# Nanobody design against a glutathione S-transferase

The target is a glutathione S-transferase from Alphaproteobacteria.

Target sequence: MIKLYDTELSGNAYKVRLMLALLGLKYERASLDLKAGQQKNPDYLAKNPRGQVPFLEDGAFLVRDSSAILLYLALKYGNGKWYPKDIEGQAEVQQWLATATGDIAEGMARARAIALFNRPGDKAAAVKLAHDTLALMQTRLKQREWLATGEPTIADVACYPYAALSPQGGISLANAPAVVAWMRRIEKLPGYVGMPGLPAQA

Starting nanobody, numbered sequentially like the target: QVQLVESGGGLVQPGGSLRLSCVDSRSTLSDYYPNWYRQAPGKERELVAALFSEDAANYADSVKGRFTISRDNAKNTVYLQMRDLKPEDTAVYYCNLLVKLTGEPAPWGQGTQVTVSS

Predicted complex (target, then binder):
């Protein structure tokens, strides 16, 4: 039985919900109240010392961090999809996973957190990084349908939530039409599910 | 062009309630993320509530549990139900709409004054 610990408004947790839905997997969802400190309960910290979401259990196997969870799900349940078998394709996927946890997180996700959750931080710096990251993605997607390979992979799942939510942080997508087109392609994938702020199921 | 009109403010005693309304007669509210902001004298405008879907909202910590944001798409109206009002809630309250696809904010309206004093 797959069990996912998450929160509804977290884009990182949503990456995992999206992947599970695209794979057609059933799972138990354990939503944590982060403002009540449930991620710091001793029972949770015993399983996940960082006390963060998302966190996944699959039987006896425990895995933290959204990118690691995406890789695990794709390799175990993807039936040869969502993660390429060739070394060059894997390197392409890995560079976009690094972008998702680096520049997207520090730019797009941070700008959203400041704007909508009153988090402290340097919004101007986050906005600048978000626009630089959009420009990188725009350049890549002008000639490609998907970020990493010729088919959708976990790279697309990892990068999509905070890019698509970035208008909530004041990041205009007006100059990134290829990125917007890519978002629409993801939203049309069989099994797509949204989160608050994104489209509902297709 | 979006044109926002806020209403429902007034003078109220501590512990009282008010319901603020924001009407948009020019556009389809479902294409937007509705938000409420407030600006107290001498302070920056701050987010009070953001509505992501009918059942999903975020609130500033100072108002959580006391304020509820909602909307009625048929009336193109956004609401802020305020309960257990405190003097620190005194501010001009503004609604705002962000375009879902671009994040472009609507022009600010005039706002509605809420004053909480004994």
């Amino acid at each position: 039985m797959i069990k996912l610990y998450d929160t509804e408004l977290s884009g990182n947790a949503y990456k995992v919900r999206l992947m599970l839905a695209l794979l057609g997997l059933k799972y138990e969802r354990a939503s944590l109240d982060l403002k009540a400190g449930q991620q710091k309960n001793p029972d949770y910290l015993a399983k996940n010392p960082r006390g963060q979401v998302p966190f996944l259990e699959d039987g006896a196997f425990l895995v933290r961090d959204s990118s690691a969870i995406l890789l695990y799900l794709a390799l175990k349940y993807g039936n040869g999809k969502w993660y390429p078998k060739d070394i060059e394709g894997q390197a392409e996927v890995q560079q976009w996973l690094a972008t998702a946890t680096g520049d997207i997180a520090e730019g797009m996700a941070r700008a959203r957190a400041i704007a909508l959750f009153n988090r402290p931080g340097d919004k101007a710096a986050a906005v600048k990084l978000a626009h630089d990251t959009l420009a990188l993605m725009q350049t890549r997607l002008k000639q490609r349908e998907w970020l990493a390979t010729g088919e959708p992979t976990i790279a697309d799942v990892a990068c999509y939530p905070y890019a698509a939510l970035s208008p909530q942080g004041g990041i205009s997508l007006a100059n990134a039409p290829a990125v917007v087109a890519w978002m629409r392609r993801i939203e049309k994938l069989p099994g797509y599910v949204g989160m608050p702020g994104l489209p509902a199921q297709a | 062009q979006v044109q926002l009109v806020e209403s429902g403010g007034g003078l109220v005693q501590p512990g009282g309630s008010l319901r603020l309304s924001c009407v948009d007669s020019r556009s389809t509210l479902s294409d937007y993320y509705p938000n409420w902001y407030r600006q107290a004298p001498g302070k920056e405008r701050e987010l009070v509530a953001a509505l992501f879907s009918e059942d999903a909202a975020n609130y500033a910590d100072s108002v959580k549990g006391r304020f509820t944001i909602s909307r009625d798409n048929a009336k193109n109206t956004v609401y802020l139900q305020m309960r257990d009002l405190k003097p620190e809630d005194t501010a001009v309250y503004y609604c705002n709409l962000l375009v879902k696809l671009t994040g472009e904010p609507a022009p600010w309206g005039q706002g509605t004054q809420v004053t909480v004093s004994s």

All structures and binding outcomes described here come from calculation, not measurement.

## 1. N58K and V99D

The nanobody swaps N58K and V99D give a poorer predicted binder than the starting design, which remains the reference. In CDR2, N58 hydrogen-bonds to the backbone of target L116 and rests against F117, whereas V99 in CDR3 has no stable contact. The variant cannot be placed confidently. Lysine may be too long to reproduce the asparagine's bond, although the new aspartate could also be responsible.

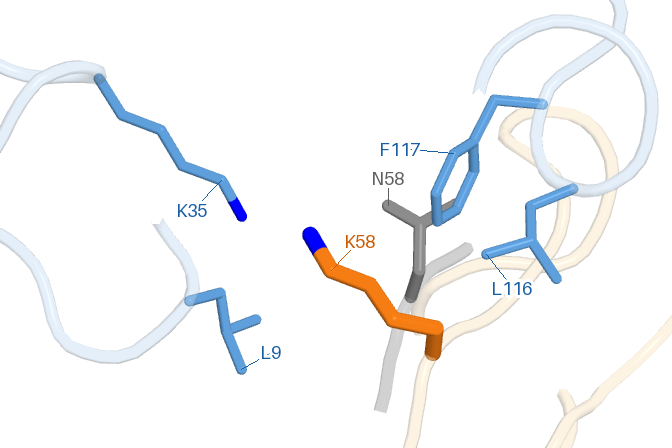
N58K near target L9, K35, L116 and F117, with the old side chain gray, the new one orange and target residues blue. Here and below, any dashes link polar atoms that lie close in one sampled model; the discussion ignores those that don't recur across predictions.

## 2. K100Y and L101F

With K100Y and L101F in CDR3, the design is strongly disfavored by the calculation. Both original residues graze target P167, and L101 also brushes L173 and R184. The aromatic replacements yield no reliable pose, and such light contacts do little to explain the loss.

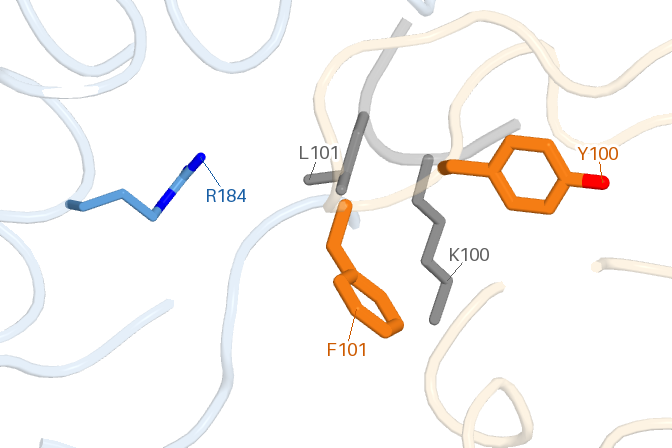
K100Y and L101F with target R184.

## 3. F52L and L101N

Combining F52L with L101N produces a much poorer predicted binder. F52 in CDR2 lies against target L9, L116, F117, Q168 and P196, and leucine may cover this largely nonpolar patch less fully. However, asparagine also removes a hydrophobic CDR3 side chain, and the uncertain pose cannot separate the two effects.

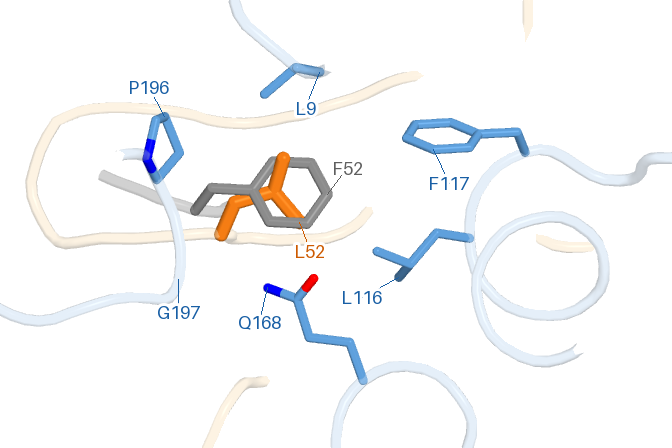
F52L among target L9, L116, F117, Q168, P196 and G197.

## 4. T102I and G103F

The CDR3 pair T102I and G103F is heavily disfavored by the calculation. T102 skims target P167 and I171 to L173, while G103 just reaches P167. No dependable pose emerges for the variant. Added bulk, or the loss of glycine's backbone freedom, may distort the loop.

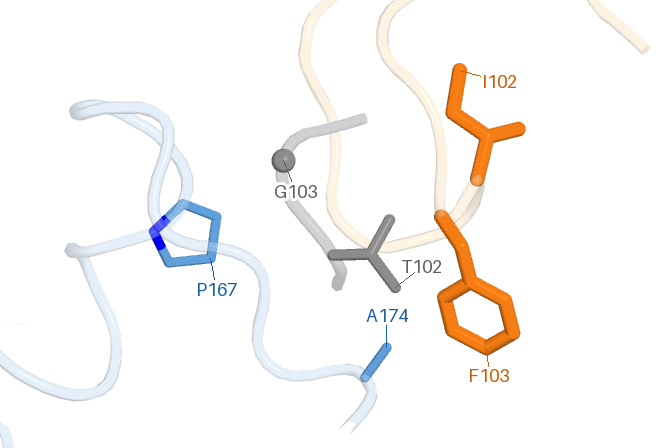
T102I and G103F overlaid on the reference pose, near target P167 and A174.

## 5. A56V and V99S

A56V together with V99S gives a better predicted binder, which becomes the reference. In CDR2, A56 meets only target P196, whereas valine's two extra methyl groups extend the contact to E8 and L9. S99 gains a faint contact with P167. The wider packing is a plausible source of the gain, though neither swap is tested alone.

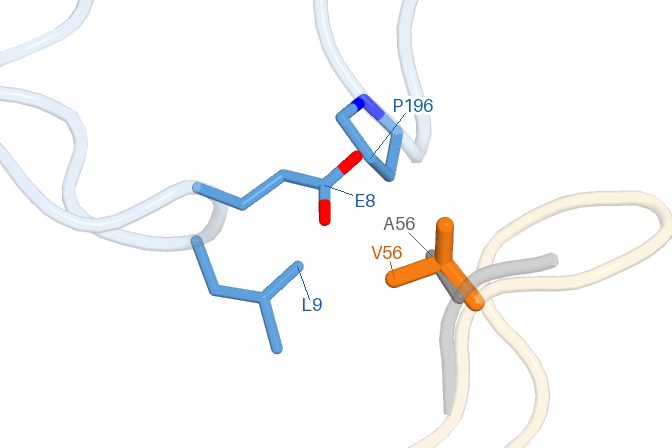
A56V beside target E8, L9 and P196.

## 6. F52H and A106G

The variant carrying F52H and A106G is favored by the calculation, and both swaps are carried forward. H52 keeps the packing against target L9, L116 and P196 and the backbone hydrogen bond to G197. It gives up F117 but now hydrogen-bonds to Q168, suggesting that a compact polar ring suits this mixed surface. CDR3 position 106 has no persistent contact before or after, although glycine could help indirectly through loop shape.

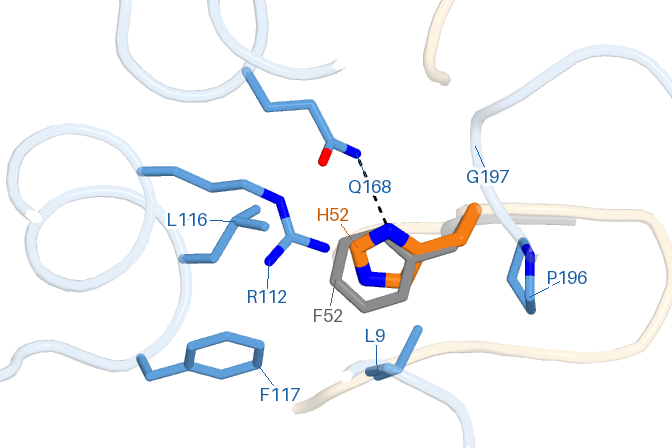
F52H among target L9, R112, L116, F117, Q168, P196 and G197.

## 7. H52P and L98Y

Introducing H52P and L98Y makes a far poorer predicted binder. Proline cannot form histidine's side-chain bond to target Q168, and it constrains a backbone that bonds to G197. Tyrosine enlarges a CDR3 residue that only brushes P167 and Q168. Either change might explain why the pose becomes uncertain.

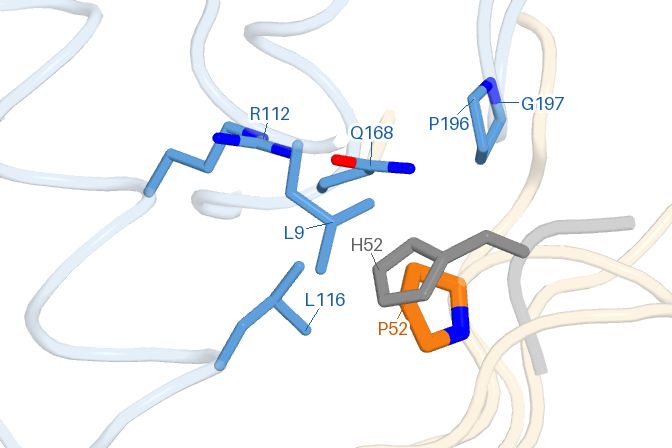
H52P near target L9, R112, L116, Q168, P196 and G197.

## 8. H52Y and L101F

H52Y paired with L101F is strongly disfavored by the calculation. In the current reference, L101 packs against target L173, and their backbones share a hydrogen bond. The variant has no trustworthy placement. Phenylalanine may disturb that close fit, or tyrosine's more distant hydroxyl may fail to replace the bond from H52 to target Q168.

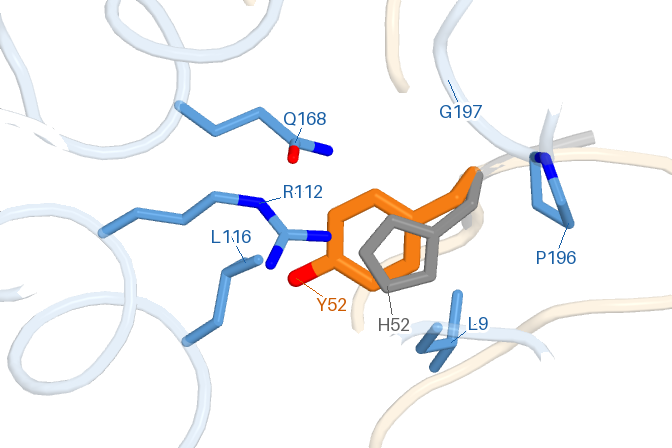
H52Y superimposed on the reference pose, with target L9, R112, L116, Q168, P196 and G197.

## 9. T102S and G103D

The swaps T102S and G103D result in a much poorer predicted binder, with no convincing pose. T102 runs lightly along target P167 and G170 to A174, and G103 grazes P167 and G170. Serine removes only a methyl group, while aspartate adds charge and restricts the backbone, so the glycine swap is a reasonable but unproven suspect.

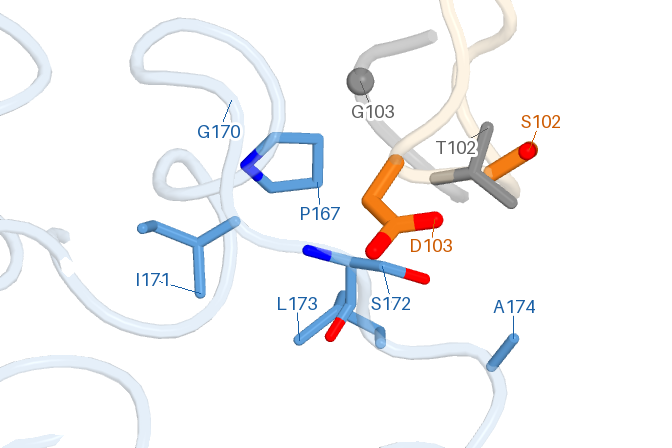
T102S and G103D laid onto the reference pose, beside target P167 and G170 to A174.

## 10. H52F and V56A

H52F and V56A, which restore two starting residues, are heavily disfavored by the calculation. F52 regains target F117 but packs against Q168 without the hydrogen bond, and A56 loses E8 and L9, keeping only P196. Nanobody T102 now packs against target S172, evidently without compensating. Since both CDR3 swaps from steps 5 and 6 remain, the result supports H52 and V56 as a pair, without dividing the credit.

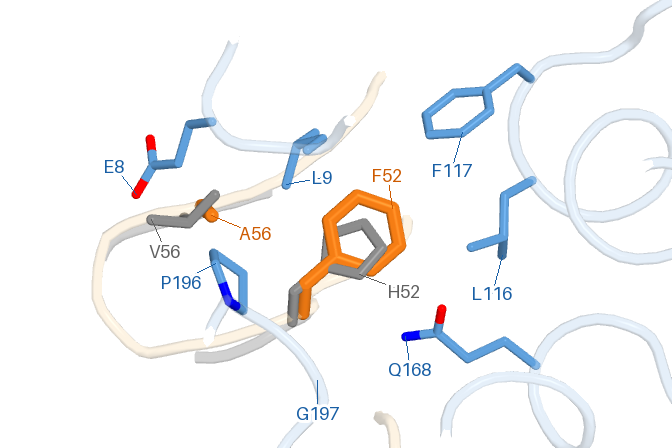
H52F and V56A with target E8, L9, L116, F117, Q168, P196 and G197.

## 11. Y33L and L98K

With Y33L and L98K, the nanobody is a far poorer predicted binder. Y33 in CDR1 lies against target Q168 and G197 and hydrogen-bonds to the G197 backbone. Leucine has neither the ring nor the hydroxyl, while K98 brings a charge to a position bordering target P167 and Q168. The model finds no secure pose, and both swaps may contribute.

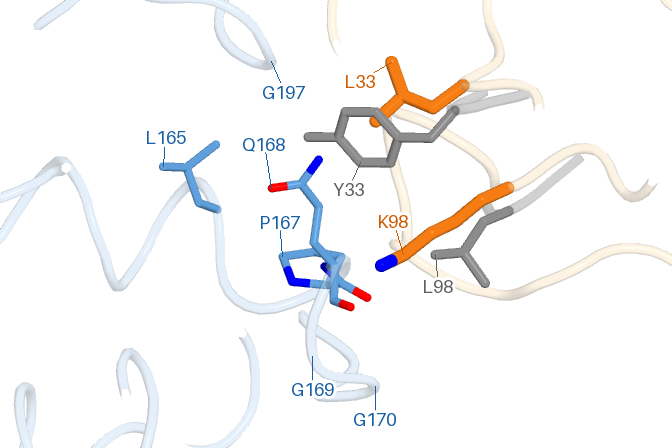
Y33L and L98K overlaid on the reference pose, near target L165, P167 to G170, and G197.

## 12. S53F and T102Y

The calculation strongly disfavors S53F combined with T102Y. S53 in CDR2 makes only marginal contact with target P196, as T102 does with the loop around S172. Large rings might crowd these edges of the interface, but the variant's placement is too uncertain to show a clash.

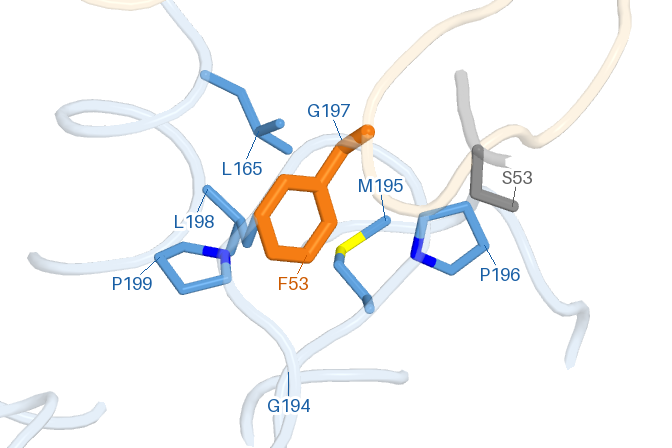
S53F laid onto the reference pose, beside target L165 and G194 to P199.

## 13. L101V and G103D

L101V and G103D together yield a much poorer predicted binder whose pose is unresolved. Valine is shorter than leucine and branches next to the backbone, which could upset both the packing and the hydrogen bond with target L173. G103D, already present in step 9, could equally account for the result.

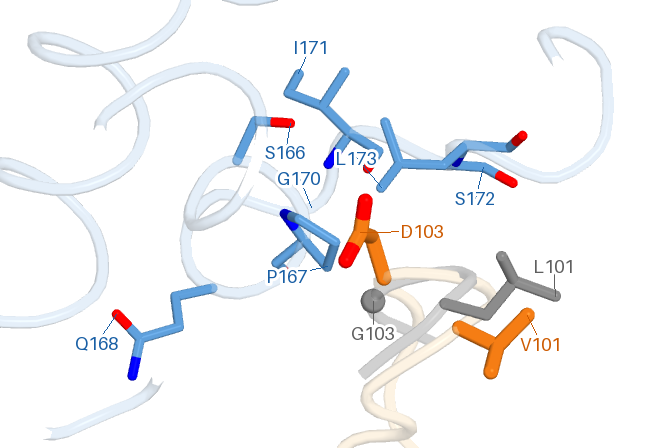
L101V and G103D superimposed on the reference pose, with target S166 to Q168 and G170 to L173.

## 14. L101F and T102N

A design bearing L101F and T102N is sharply disfavored by the calculation and lacks a reliable pose. The swaps alter both the residue paired with target L173 and its lightly contacting neighbor. L101F also accompanies the losses in steps 2 and 8, which suggests, without isolating it, that a ring fits poorly here.

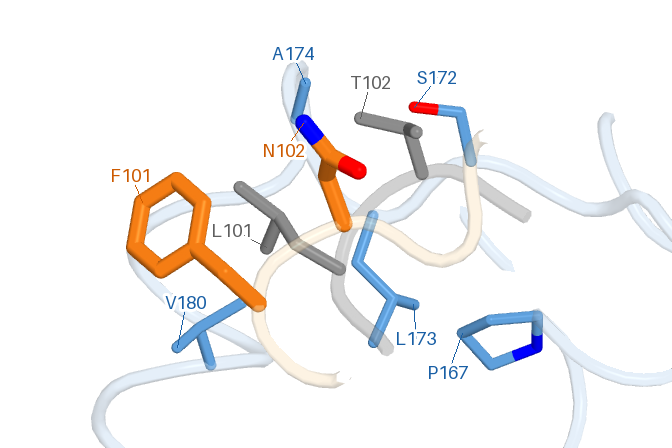
L101F and T102N overlaid on the reference pose, near target P167, S172, L173, A174 and V180.

## 15. H52F and L101S

Pairing H52F with L101S gives a far poorer predicted binder. Phenylalanine cannot hydrogen-bond to target Q168, and serine offers little nonpolar surface to L173. Weakening both sites at once may be why no clear binding mode is found.

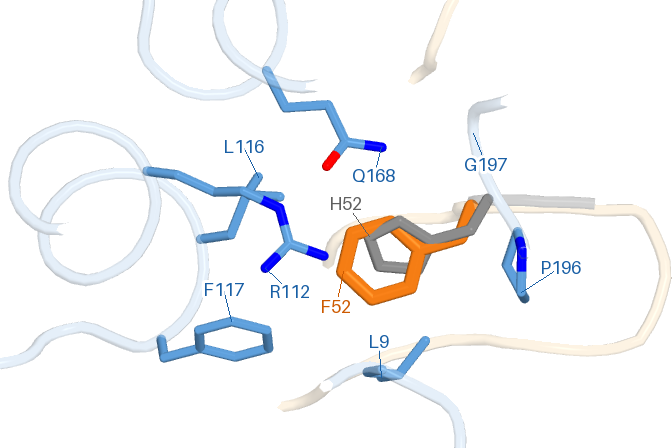
H52F among target L9, R112, L116, F117, Q168, P196 and G197.

## 16. S99A and G103K

The calculation heavily disfavors S99A with G103K, and leaves the pose in doubt. Both original residues sit lightly against target P167, with G103 also near G170. Alanine merely removes a hydroxyl, whereas lysine adds length and charge. Together with steps 4, 9 and 13, this suggests that the loop depends on glycine at 103.

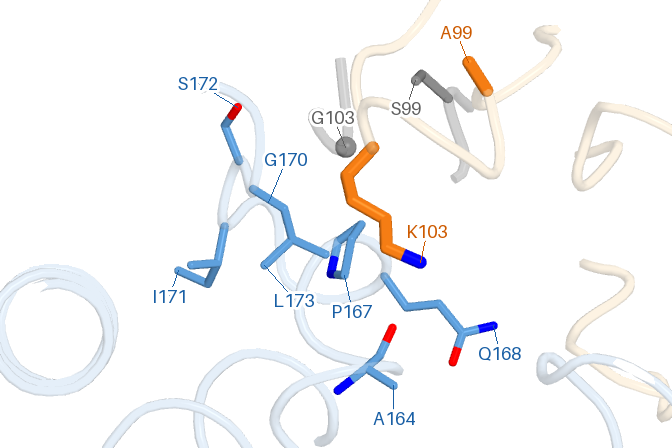
S99A and G103K laid onto the reference pose, with target A164, P167, Q168 and G170 to L173.

## 17. H52F and K100V

H52F and K100V make a much poorer predicted binder that cannot be positioned with confidence. K100 only grazes target P167, so its contacts explain little. As in steps 10 and 15, phenylalanine removes the side chain that bonds to target Q168, a likely contributor.

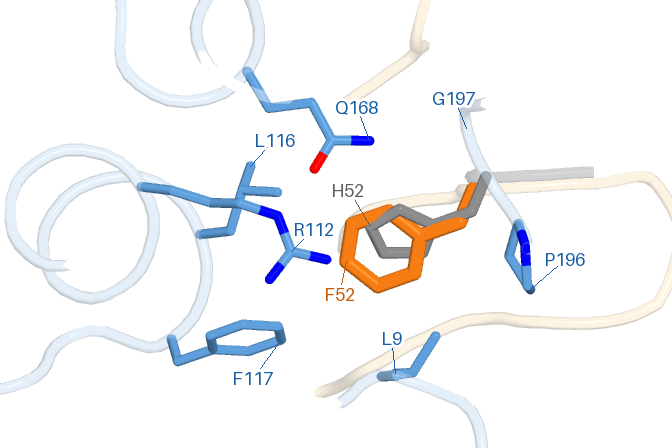
H52F near target L9, R112, L116, F117, Q168, P196 and G197.

## 18. A50L and S99G

Introducing A50L and S99G gives a better predicted binder, and it becomes the reference. In CDR2, A50 brushes target L116, and the longer leucine also reaches Q168, while nanobody H52 loses its packing against L116. Position 99 keeps its faint contact with target P167. These small shifts do not clearly explain the gain, which may reflect better space filling or a more pliable CDR3.

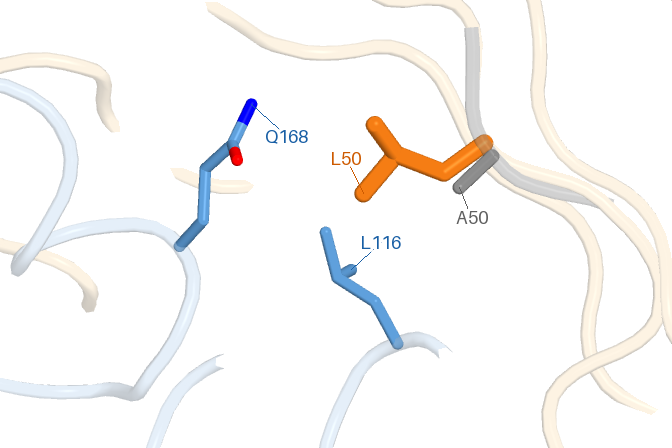
A50L beside target L116 and Q168.

## The final design

The best design overall comes from step 18 and differs from the start by A50L, F52H, A56V, V99G and A106G. It is a far better predicted binder than the starting nanobody, with an interface modelled at moderate confidence.

Final sequence: QVQLVESGGGLVQPGGSLRLSCVDSRSTLSDYYPNWYRQAPGKERELVALLHSEDVANYADSVKGRFTISRDNAKNTVYLQMRDLKPEDTAVYYCNLLGKLTGEPGPWGQGTQVTVSS

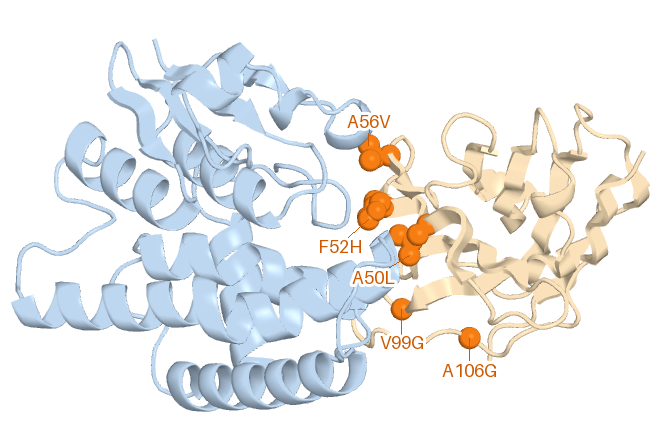
The final complex, with the target pale blue, the nanobody pale orange and side chains that differ from the start as orange spheres.

## What this target wants from a binder

The predictions favor an interface centered on CDR2. Histidine at 52 packs against target L9 and P196 while hydrogen-bonding to Q168, and valine at 56 covers E8, L9 and P196. Polar groups satisfy the target backbone, with nanobody Y33 bonding to G197 and N58 to L116. From the framework, L47 rests on target L116 and D61 forms a salt bridge with K35, though neither nanobody position is varied.

In CDR3, the calculation favors keeping leucine at 101 against target L173, with threonine at 102 and glycine at 103. Leucine at 50 and glycines at 99 and 106 belong to favored designs, but their roles are unclear.

The predictions argue against replacing H52 or L101, shrinking V56, removing the hydrogen-bonding groups at 33 and 58, and adding rings or new charges along CDR3. Because every step combines two swaps, these preferences remain inferences.